# Designing an antibody Fv against a Chryseobacterium transposase domain

The target is a transposase IS200-like domain-containing protein from Chryseobacterium: MKKNIYPLEAECFYHIFNRGINSQKIFFNDRNYHYFIKLMESKLSSVVNIYAYCLLQNHFHILVKIKSEKEIRLIFPHKDTIEVSKIISQQFSNMFSSYTQAINKQLRKNRKII

The starting Fv, numbered sequentially along each chain: VH: EVQLVQSGAEVKKPGASVKVSCKASGYTFTRYVIYWVRQAPGQGLEWIGEIYPRSGDTNFNEKFKSRATLTVDTSTSTAYLELSSLRSEDTAVYYCARDGLPDYWGQGTLVTVSS VL: DIQMTQSPSSLSASVGDRVTITCKASQNVNDLRAWFQQKPGKAPKGLIRSVDILASGVPSRFSGSGSGTDFTLTISSLQPEDFATYYCQQEDMLPSTFGQGTKVEIK

A model of the two together, with the target as the first chain:
Amino acid sequence: MKKNIYPLEAECFYHIFNRGINSQKIFFNDRNYHYFIKLMESKLSSVVNIYAYCLLQNHFHILVKIKSEKEIRLIFPHKDTIEVSKIISQQFSNMFSSYTQAINKQLRKNRKII
Amino acid sequence: EVQLVQSGAEVKKPGASVKVSCKASGYTFTRYVIYWVRQAPGQGLEWIGEIYPRSGDTNFNEKFKSRATLTVDTSTSTAYLELSSLRSEDTAVYYCARDGLPDYWGQGTLVTVSS
Amino acid sequence: DIQMTQSPSSLSASVGDRVTITCKASQNVNDLRAWFQQKPGKAPKGLIRSVDILASGVPSRFSGSGSGTDFTLTISSLQPEDFATYYCQQEDMLPSTFGQGTKVEIK
């Protein structure tokens, strides 16, 4: 997954997607879809309103609107010295990193079984 | 708003079965995982398993897999835990919980297993 | 299975104290699922999800941090209603597991 080099701005709409580097599967079972949705709720919904999403076996699309700065400050009261744009980008990074690490762990386990 | 209401306390003899109900309200039942946790007197929390109400798929702690059954009735928005071949060490408060942000927990059901 | 070990198992503290509870996983955890508060005779209450996301209605004196195997719950200024038992939880690998709990008592 490529890093964003531009800050995500409060109250703006974004289309978030991943095409899979070589069309490899992103989701292998129902637990994977559920975990991704749960990360969207826990990580992204803290900083965005999710308007639509489509999760396919080898790619995803998420349409979001970034929350207002005031809303984000209420959710992250202990990050008052951190720029809101960094709080936002960190939640996206945390979500995708968490999902990727879980899938990598799952794939290592499945390889040993086979 | 979101509520999980569990069935009442149960007293059972060793070898019997118990079925605890968990009626959900205030949200779309099929969108959220229901999981079950137990707590023996004076002890910590122990995860029993989870059920995906839309599909009925389950995952269990191996400790309980041979004796526990999780089901749902989507028409009544109710989840069930059935635990068979009860032993005295199964004496605990049994909780259902909805997985989400936030979690919502039932009030707990005390199951006492004594001879 | 991933074991979660909390430190300390119990502590005594006064109102106004800063309290720190740690949770150590037996292997890397991608995302600590939750911290719960439980009072006697009550169901657990979610405080924090996904390491550091405060649940709605939870006072800002509660915070979470950590990564890898080491996670922390902090109460910046202990209040009378905060005397309870606290649990961490992981769900990175099934079965989901809880720490053994940390009891916070009045000094």

All structures and binding outcomes here come from a model, and none has been measured.

Step 1. Following D to E at heavy position 99 and I to T at light position 53, this binder is predicted to bind the target about as strongly as before. The first mutation lengthens an acidic side chain in CDR-H3, and the second makes a CDR-L2 residue smaller and more polar. Neither the start nor the variant settles into a reliable pose, so there are no contacts to compare. The start remains the running best.

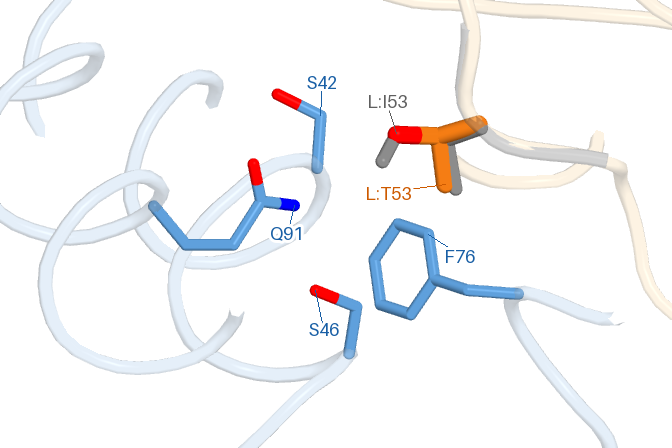
Light I to T at position 53 with target S42, S46, F76 and Q91, showing the old side chain in gray, the new one in orange and target residues in blue. Only one of the repeated predictions is pictured each time, with dashes for its possible hydrogen bonds; only those that persist from model to model count as bonds in the text.

Step 2. In the presence of L to F at light position 94, predicted binding appears diminished. This puts an aromatic ring in place of a branched side chain in CDR-L3. With both versions still lacking a dependable pose, contacts cannot explain the decline. The leucine stays.

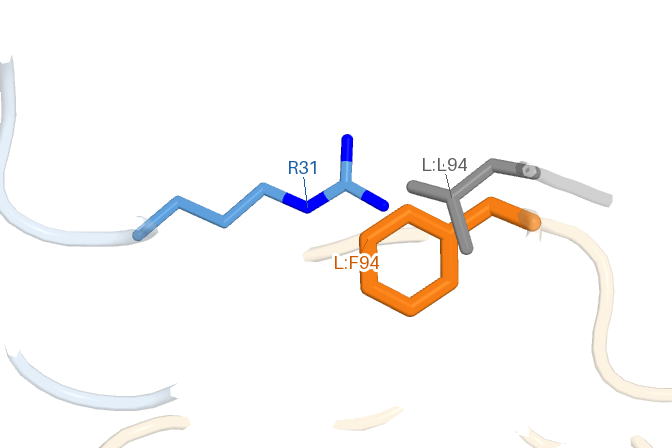
Light L to F at position 94, shown with target R31.

Step 3. Following R to K at light position 33, modelled binding is essentially unaltered. The swap keeps a positive charge in CDR-L1, and the model still cannot place the binder with confidence. The mutation is not carried forward.

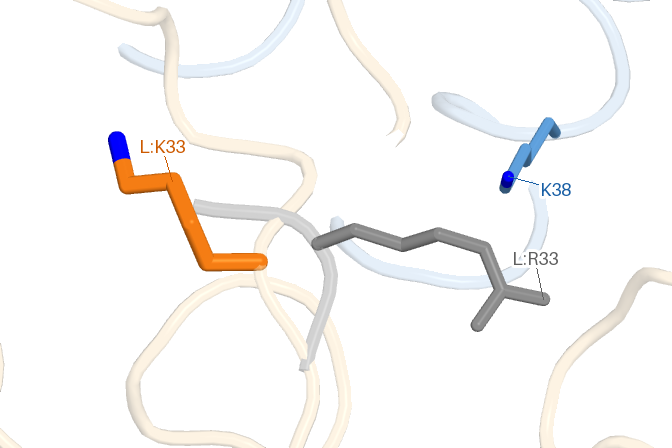
Light R to K at position 33, shown with target K38.

Step 4. Engineered into the running best, the D to L mutation at light position 31 is predicted to tighten binding. A defined pose now emerges, with this CDR-L1 leucine resting against target L39, K43, N94 and S98. A nonpolar side chain plausibly suits this spot, where it can meet another leucine and the hydrocarbon stem of a lysine. The variant becomes the running best.

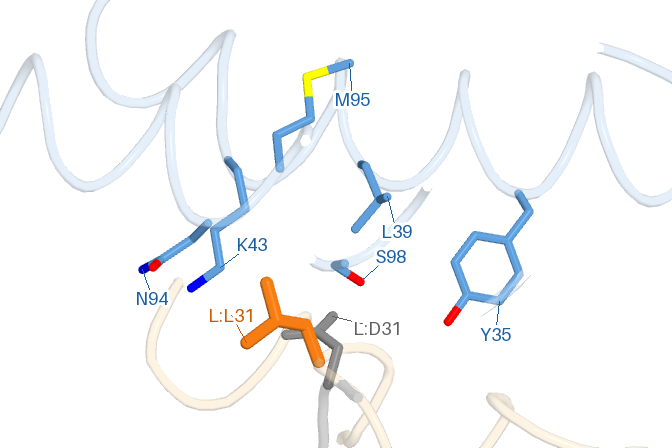
Light D to L at position 31 among target Y35, L39, K43, N94, M95 and S98.

Step 5. With L to F at heavy position 101, computed affinity increases relative to the running best. The old CDR-H3 leucine touches target S42. The phenylalanine lies against both S42 and E41, and its backbone hydrogen-bonds to E41, while light I53 gains a contact with target S46. The broader side chain may seat the loop more snugly on the helix. This mutation is kept too.

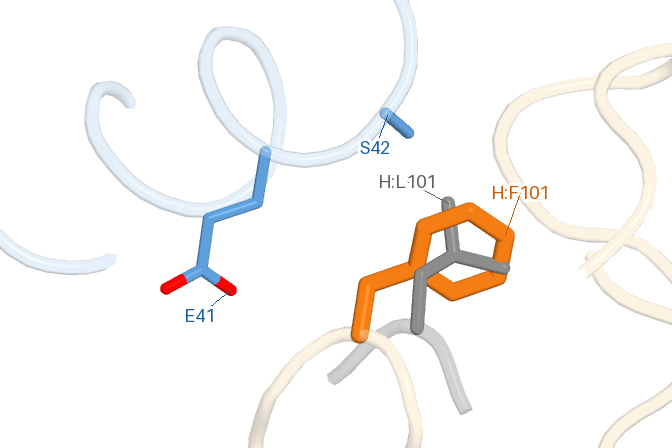
Heavy L to F at position 101 beside target E41 and S42.

Step 6. Following V to F at heavy position 33, this binder is expected to bind much more weakly. The CDR-H1 valine sits against target H34, and with phenylalanine there the model no longer finds a reliable pose. The ring is probably too bulky for the space. The valine stays.

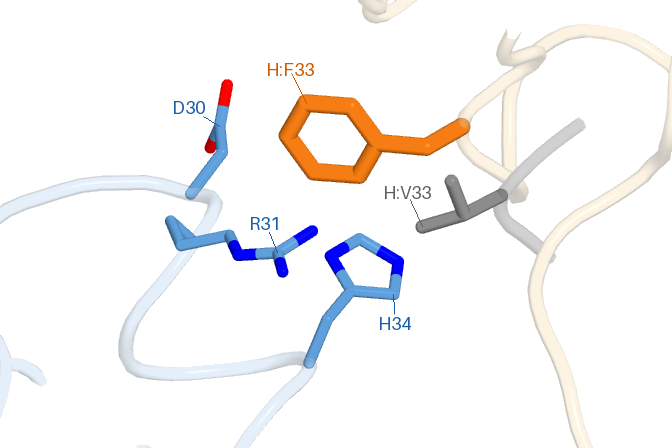
Heavy V to F at position 33 with target D30, R31 and H34.

Step 7. In the presence of Y to M at heavy position 52 and I to V at light position 53, predicted binding appears greatly diminished. In CDR-H2, the tyrosine covers target D30, R31 and H34, whereas methionine misses H34. In CDR-L2, valine keeps target S42, K43 and S46 but falls short of F76. Light E91 and D92 also lose backbone hydrogen bonds to target R31. New salt bridges, from heavy E50 to target R31 and heavy R54 to target D30, apparently do not compensate. The two mutations cannot be judged separately, and both are dropped.

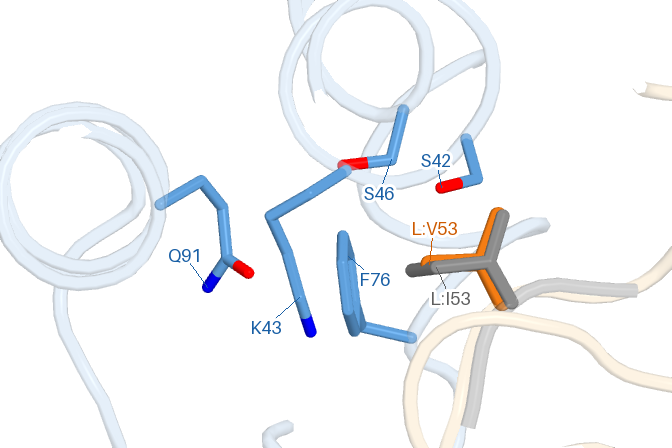
Light I to V at position 53 with target S42, K43, S46, F76 and Q91.

Step 8. Following L to D at light position 31 and R to L at light position 33, modelled binding is enhanced. The pose shifts, and the restored aspartate only grazes target S42, giving up the patch that leucine covered. Position 33 makes no consistent target contact before or after, so any effect it has is presumably indirect, perhaps through the shape or charge of CDR-L1.

In the new pose, heavy R54 forms a salt bridge with target D30, and heavy D57 hydrogen-bonds to that residue's backbone. Light N30 loses its hydrogen bond to the backbone of target S98 but gains one from its own backbone to target S42. Heavy F101 no longer rests on target E41 and S42. Neither mutation can take sole credit, and both join F101 in the running best.

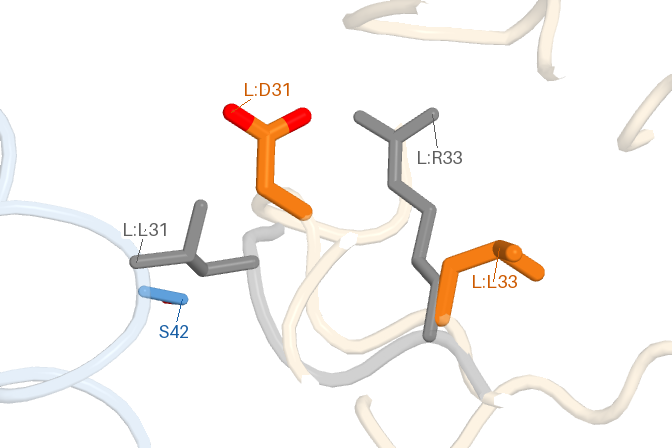
Light L to D at position 31 and R to L at position 33 with target S42, the old binder laid onto the new pose.

Step 9. Engineered into the running best, D to Y at heavy position 57 and N to D at light position 30 are predicted to loosen binding sharply. Heavy D57, in CDR-H2, bonds to the backbone of target D30 despite the nearby like charge. Light N30, in CDR-L1, hydrogen-bonds to target S42 and S98 and leans on K43. The variant has no trustworthy pose, and this pair alone cannot show which change is responsible. Neither is kept.

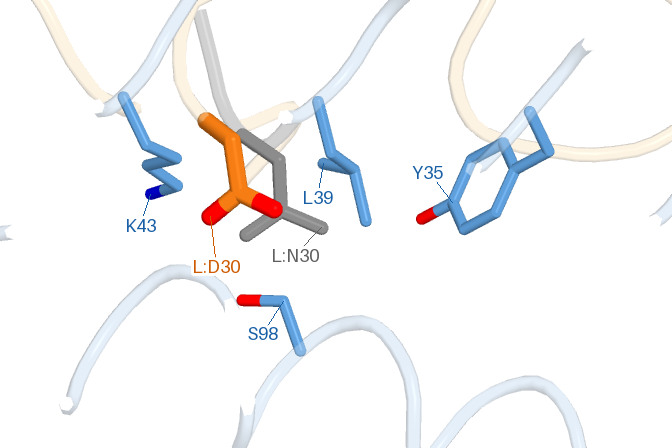
Light N to D at position 30 with target Y35, L39, K43 and S98, the variant laid onto the earlier design's pose.

Step 10. With D to Y at heavy position 57 and L to D at light position 94, computed affinity falls far below the running best. Tyrosine removes the charge clash with target D30, but also the carboxylate that can accept a backbone hydrogen bond. Aspartate replaces a leucine that lies against target R31. No reliable pose survives the pair, and both are discarded.

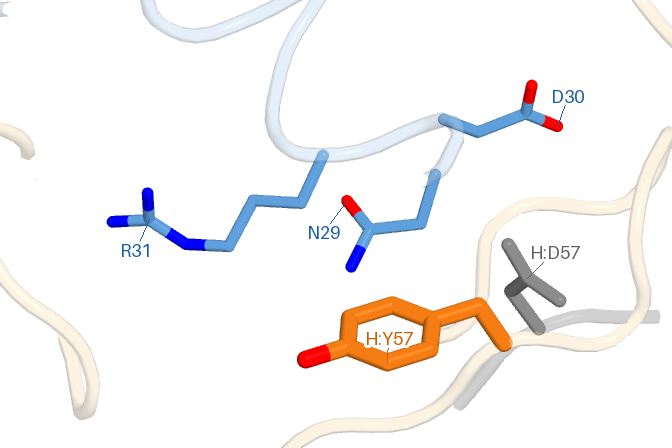
Heavy D to Y at position 57 with target N29, D30 and R31, the variant laid onto the earlier design's pose.

Step 11. Following N to D at light position 30 alone, this binder is predicted to bind far more weakly. The pose dissolves, so this mutation would be enough to account for step 9. Aspartate has nearly the shape of asparagine, but it is charged and its side chain cannot donate a hydrogen bond. The site around target S42, K43 and S98 seems to prefer the neutral amide, even with a lysine close by. N30 stays.

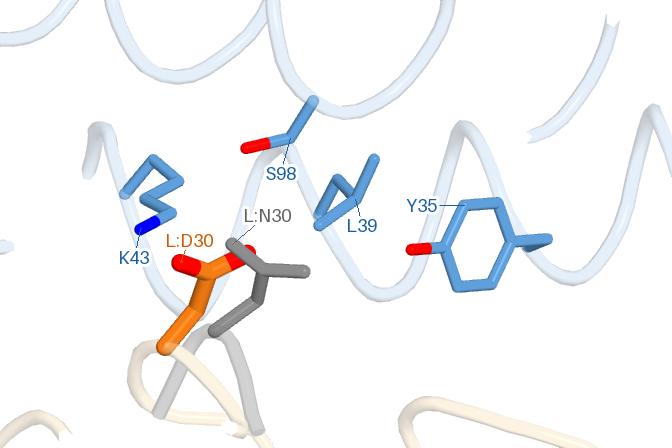
Light N to D at position 30 with target Y35, L39, K43 and S98, the variant laid onto the earlier design's pose.

Step 12. In the presence of V to F at heavy position 33, now on the updated running best, modelled binding appears severely diminished. Valine still meets target H34 in the shifted pose, and phenylalanine again leaves the binder without a clear placement. The shift apparently opens no room for a ring, so valine is retained.

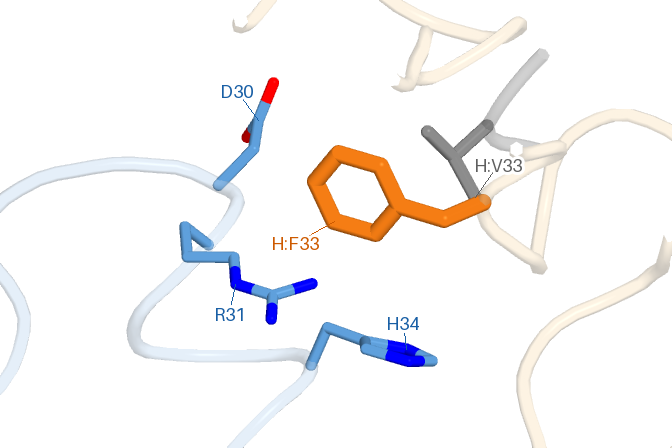
Heavy V to F at position 33 with target D30, R31 and H34.

Step 13. Following L to D at light position 94 alone, predicted binding is greatly reduced. An acid near target R31 might look attractive, yet the pose is lost. The leucine probably supplies a nonpolar surface for the arginine to lie on, and the setback with phenylalanine in step 2 hints that shape matters too. This mutation could account for step 10 by itself, leaving the effect of heavy Y57 unknown. L94 stays.

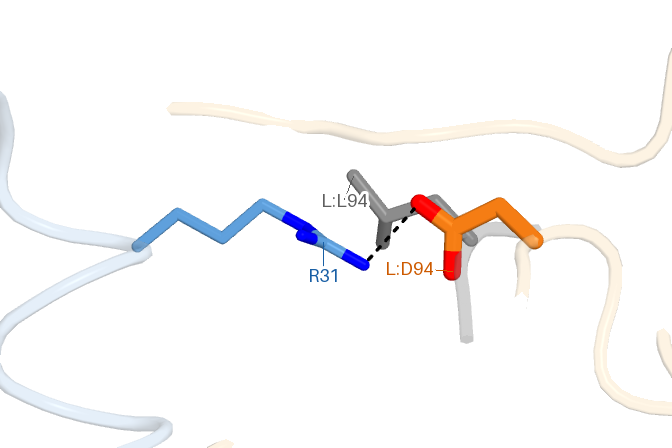
Light L to D at position 94, shown with target R31.

Step 14. Engineered into the running best, the V to I mutation at heavy position 33 is expected to loosen binding. Isoleucine keeps the contact with target H34, but heavy R54 and D57 both lose their links to target D30. Even one extra carbon may nudge CDR-H2 away, which would fit the larger penalty for phenylalanine. The running best is unchanged.

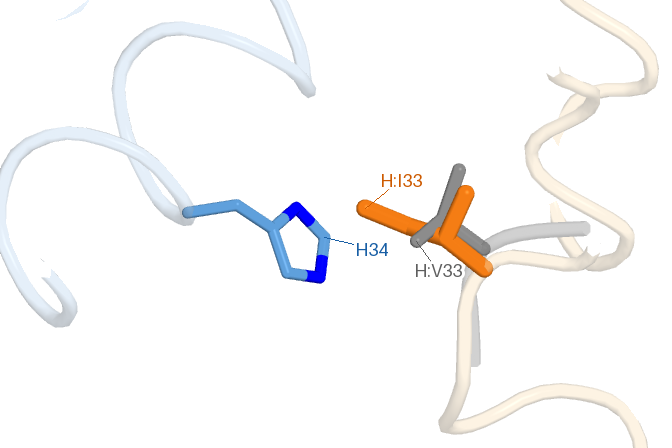
Heavy V to I at position 33 beside target H34.

Step 15. With N to D at light position 30 and L to D at light position 94, computed affinity drops steeply relative to the running best. The binder gives up both the amide by target S98 and the leucine by target R31, and no dependable pose remains. Each mutation does similar damage alone, and neither rescues the other. Both are dropped.

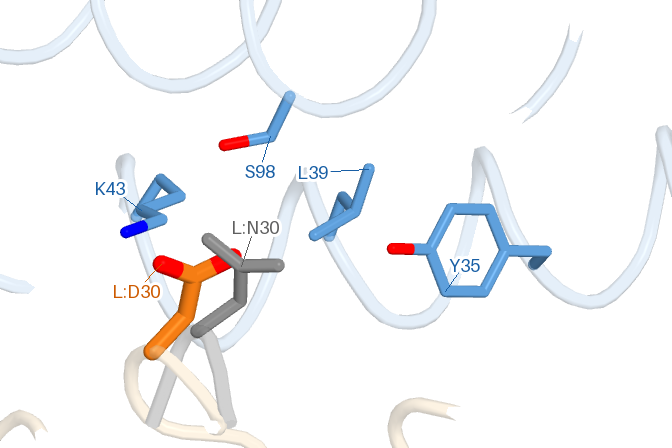
Light N to D at position 30 with target Y35, L39, K43 and S98, the variant laid onto the earlier design's pose.

Step 16. Following R to Q at heavy position 54, this binder is predicted to bind much more weakly. Glutamine is polar but uncharged, so it cannot replace this CDR-H2 arginine's salt bridge to target D30, and the pose becomes uncertain. The positive charge may also ease the repulsion between heavy D57 and target D30. The arginine stays.

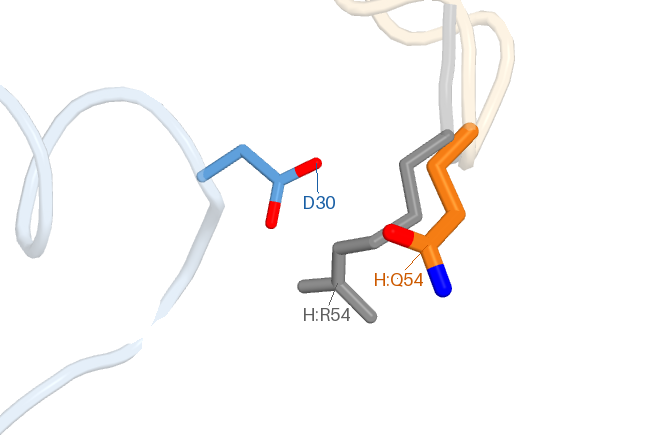
Heavy R to Q at position 54, shown with target D30.

Step 17. In the presence of V to F at heavy position 33 and N to D at light position 30, modelled binding appears heavily diminished. As with either mutation alone, there is no reliable pose. Crowding at target H34 and the loss of the amide near target S98 are the likely causes. Neither mutation is kept.

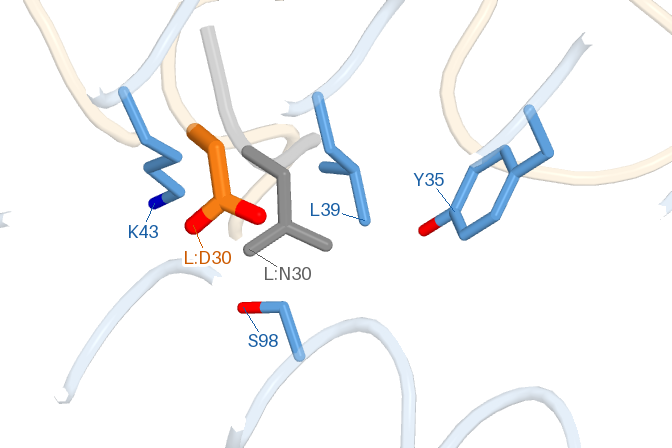
Light N to D at position 30 with target Y35, L39, K43 and S98, the variant laid onto the earlier design's pose.

The best design overall comes from step 8, and differs from the start by L to F at heavy position 101 and R to L at light position 33. It is predicted to bind far better than the start, with moderate confidence in the interface.

Its sequence: VH: EVQLVQSGAEVKKPGASVKVSCKASGYTFTRYVIYWVRQAPGQGLEWIGEIYPRSGDTNFNEKFKSRATLTVDTSTSTAYLELSSLRSEDTAVYYCARDGFPDYWGQGTLVTVSS VL: DIQMTQSPSSLSASVGDRVTITCKASQNVNDLLAWFQQKPGKAPKGLIRSVDILASGVPSRFSGSGSGTDFTLTISSLQPEDFATYYCQQEDMLPSTFGQGTKVEIK

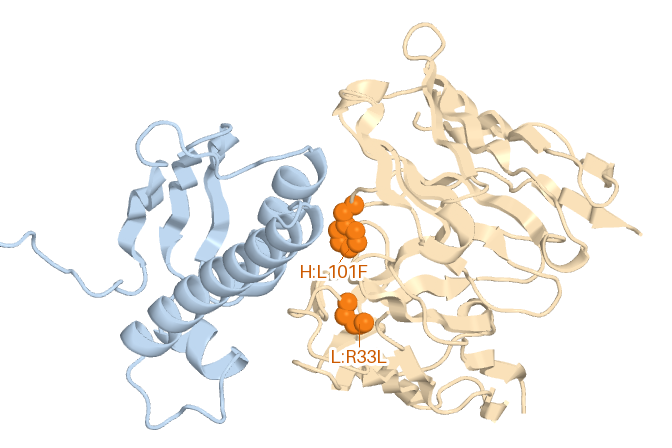
The final complex, with the target in pale blue, the binder in pale orange and the side chains that differ from the start as orange spheres.

What does this target want? The predictions favor a binder that follows its helical surface from D30 to K43 and reaches S98. The best-supported choices are a positive arginine at heavy 54 for target D30, a compact valine at heavy 33 against H34, a neutral asparagine at light 30 by S42, K43 and S98, and a leucine at light 94 against R31.

Other contacts appear in the final model but are not tested singly. Heavy Y52 covers target D30, R31 and H34, and heavy S55 and D57 hydrogen-bond to D30. The acids at heavy 99 and light 91 pair with target K38. Light R49, a framework residue, forms a salt bridge with target E41, which light S50 and I53 also touch. Light L32 lies on target Y35, K38 and S42, and light D92 hydrogen-bonds to R31 and Y35. Heavy F101 and light L33 are worth keeping because they arrive with predicted gains, although neither holds the target directly in the final pose.

The predictions argue against enlarging heavy 33, neutralizing heavy 54, putting aspartate at light 30 or 94, putting phenylalanine at light 94, or combining methionine at heavy 52 with valine at light 53. They favor charge where a salt bridge is already modelled, but a basic target residue nearby is not reason enough to add an acid.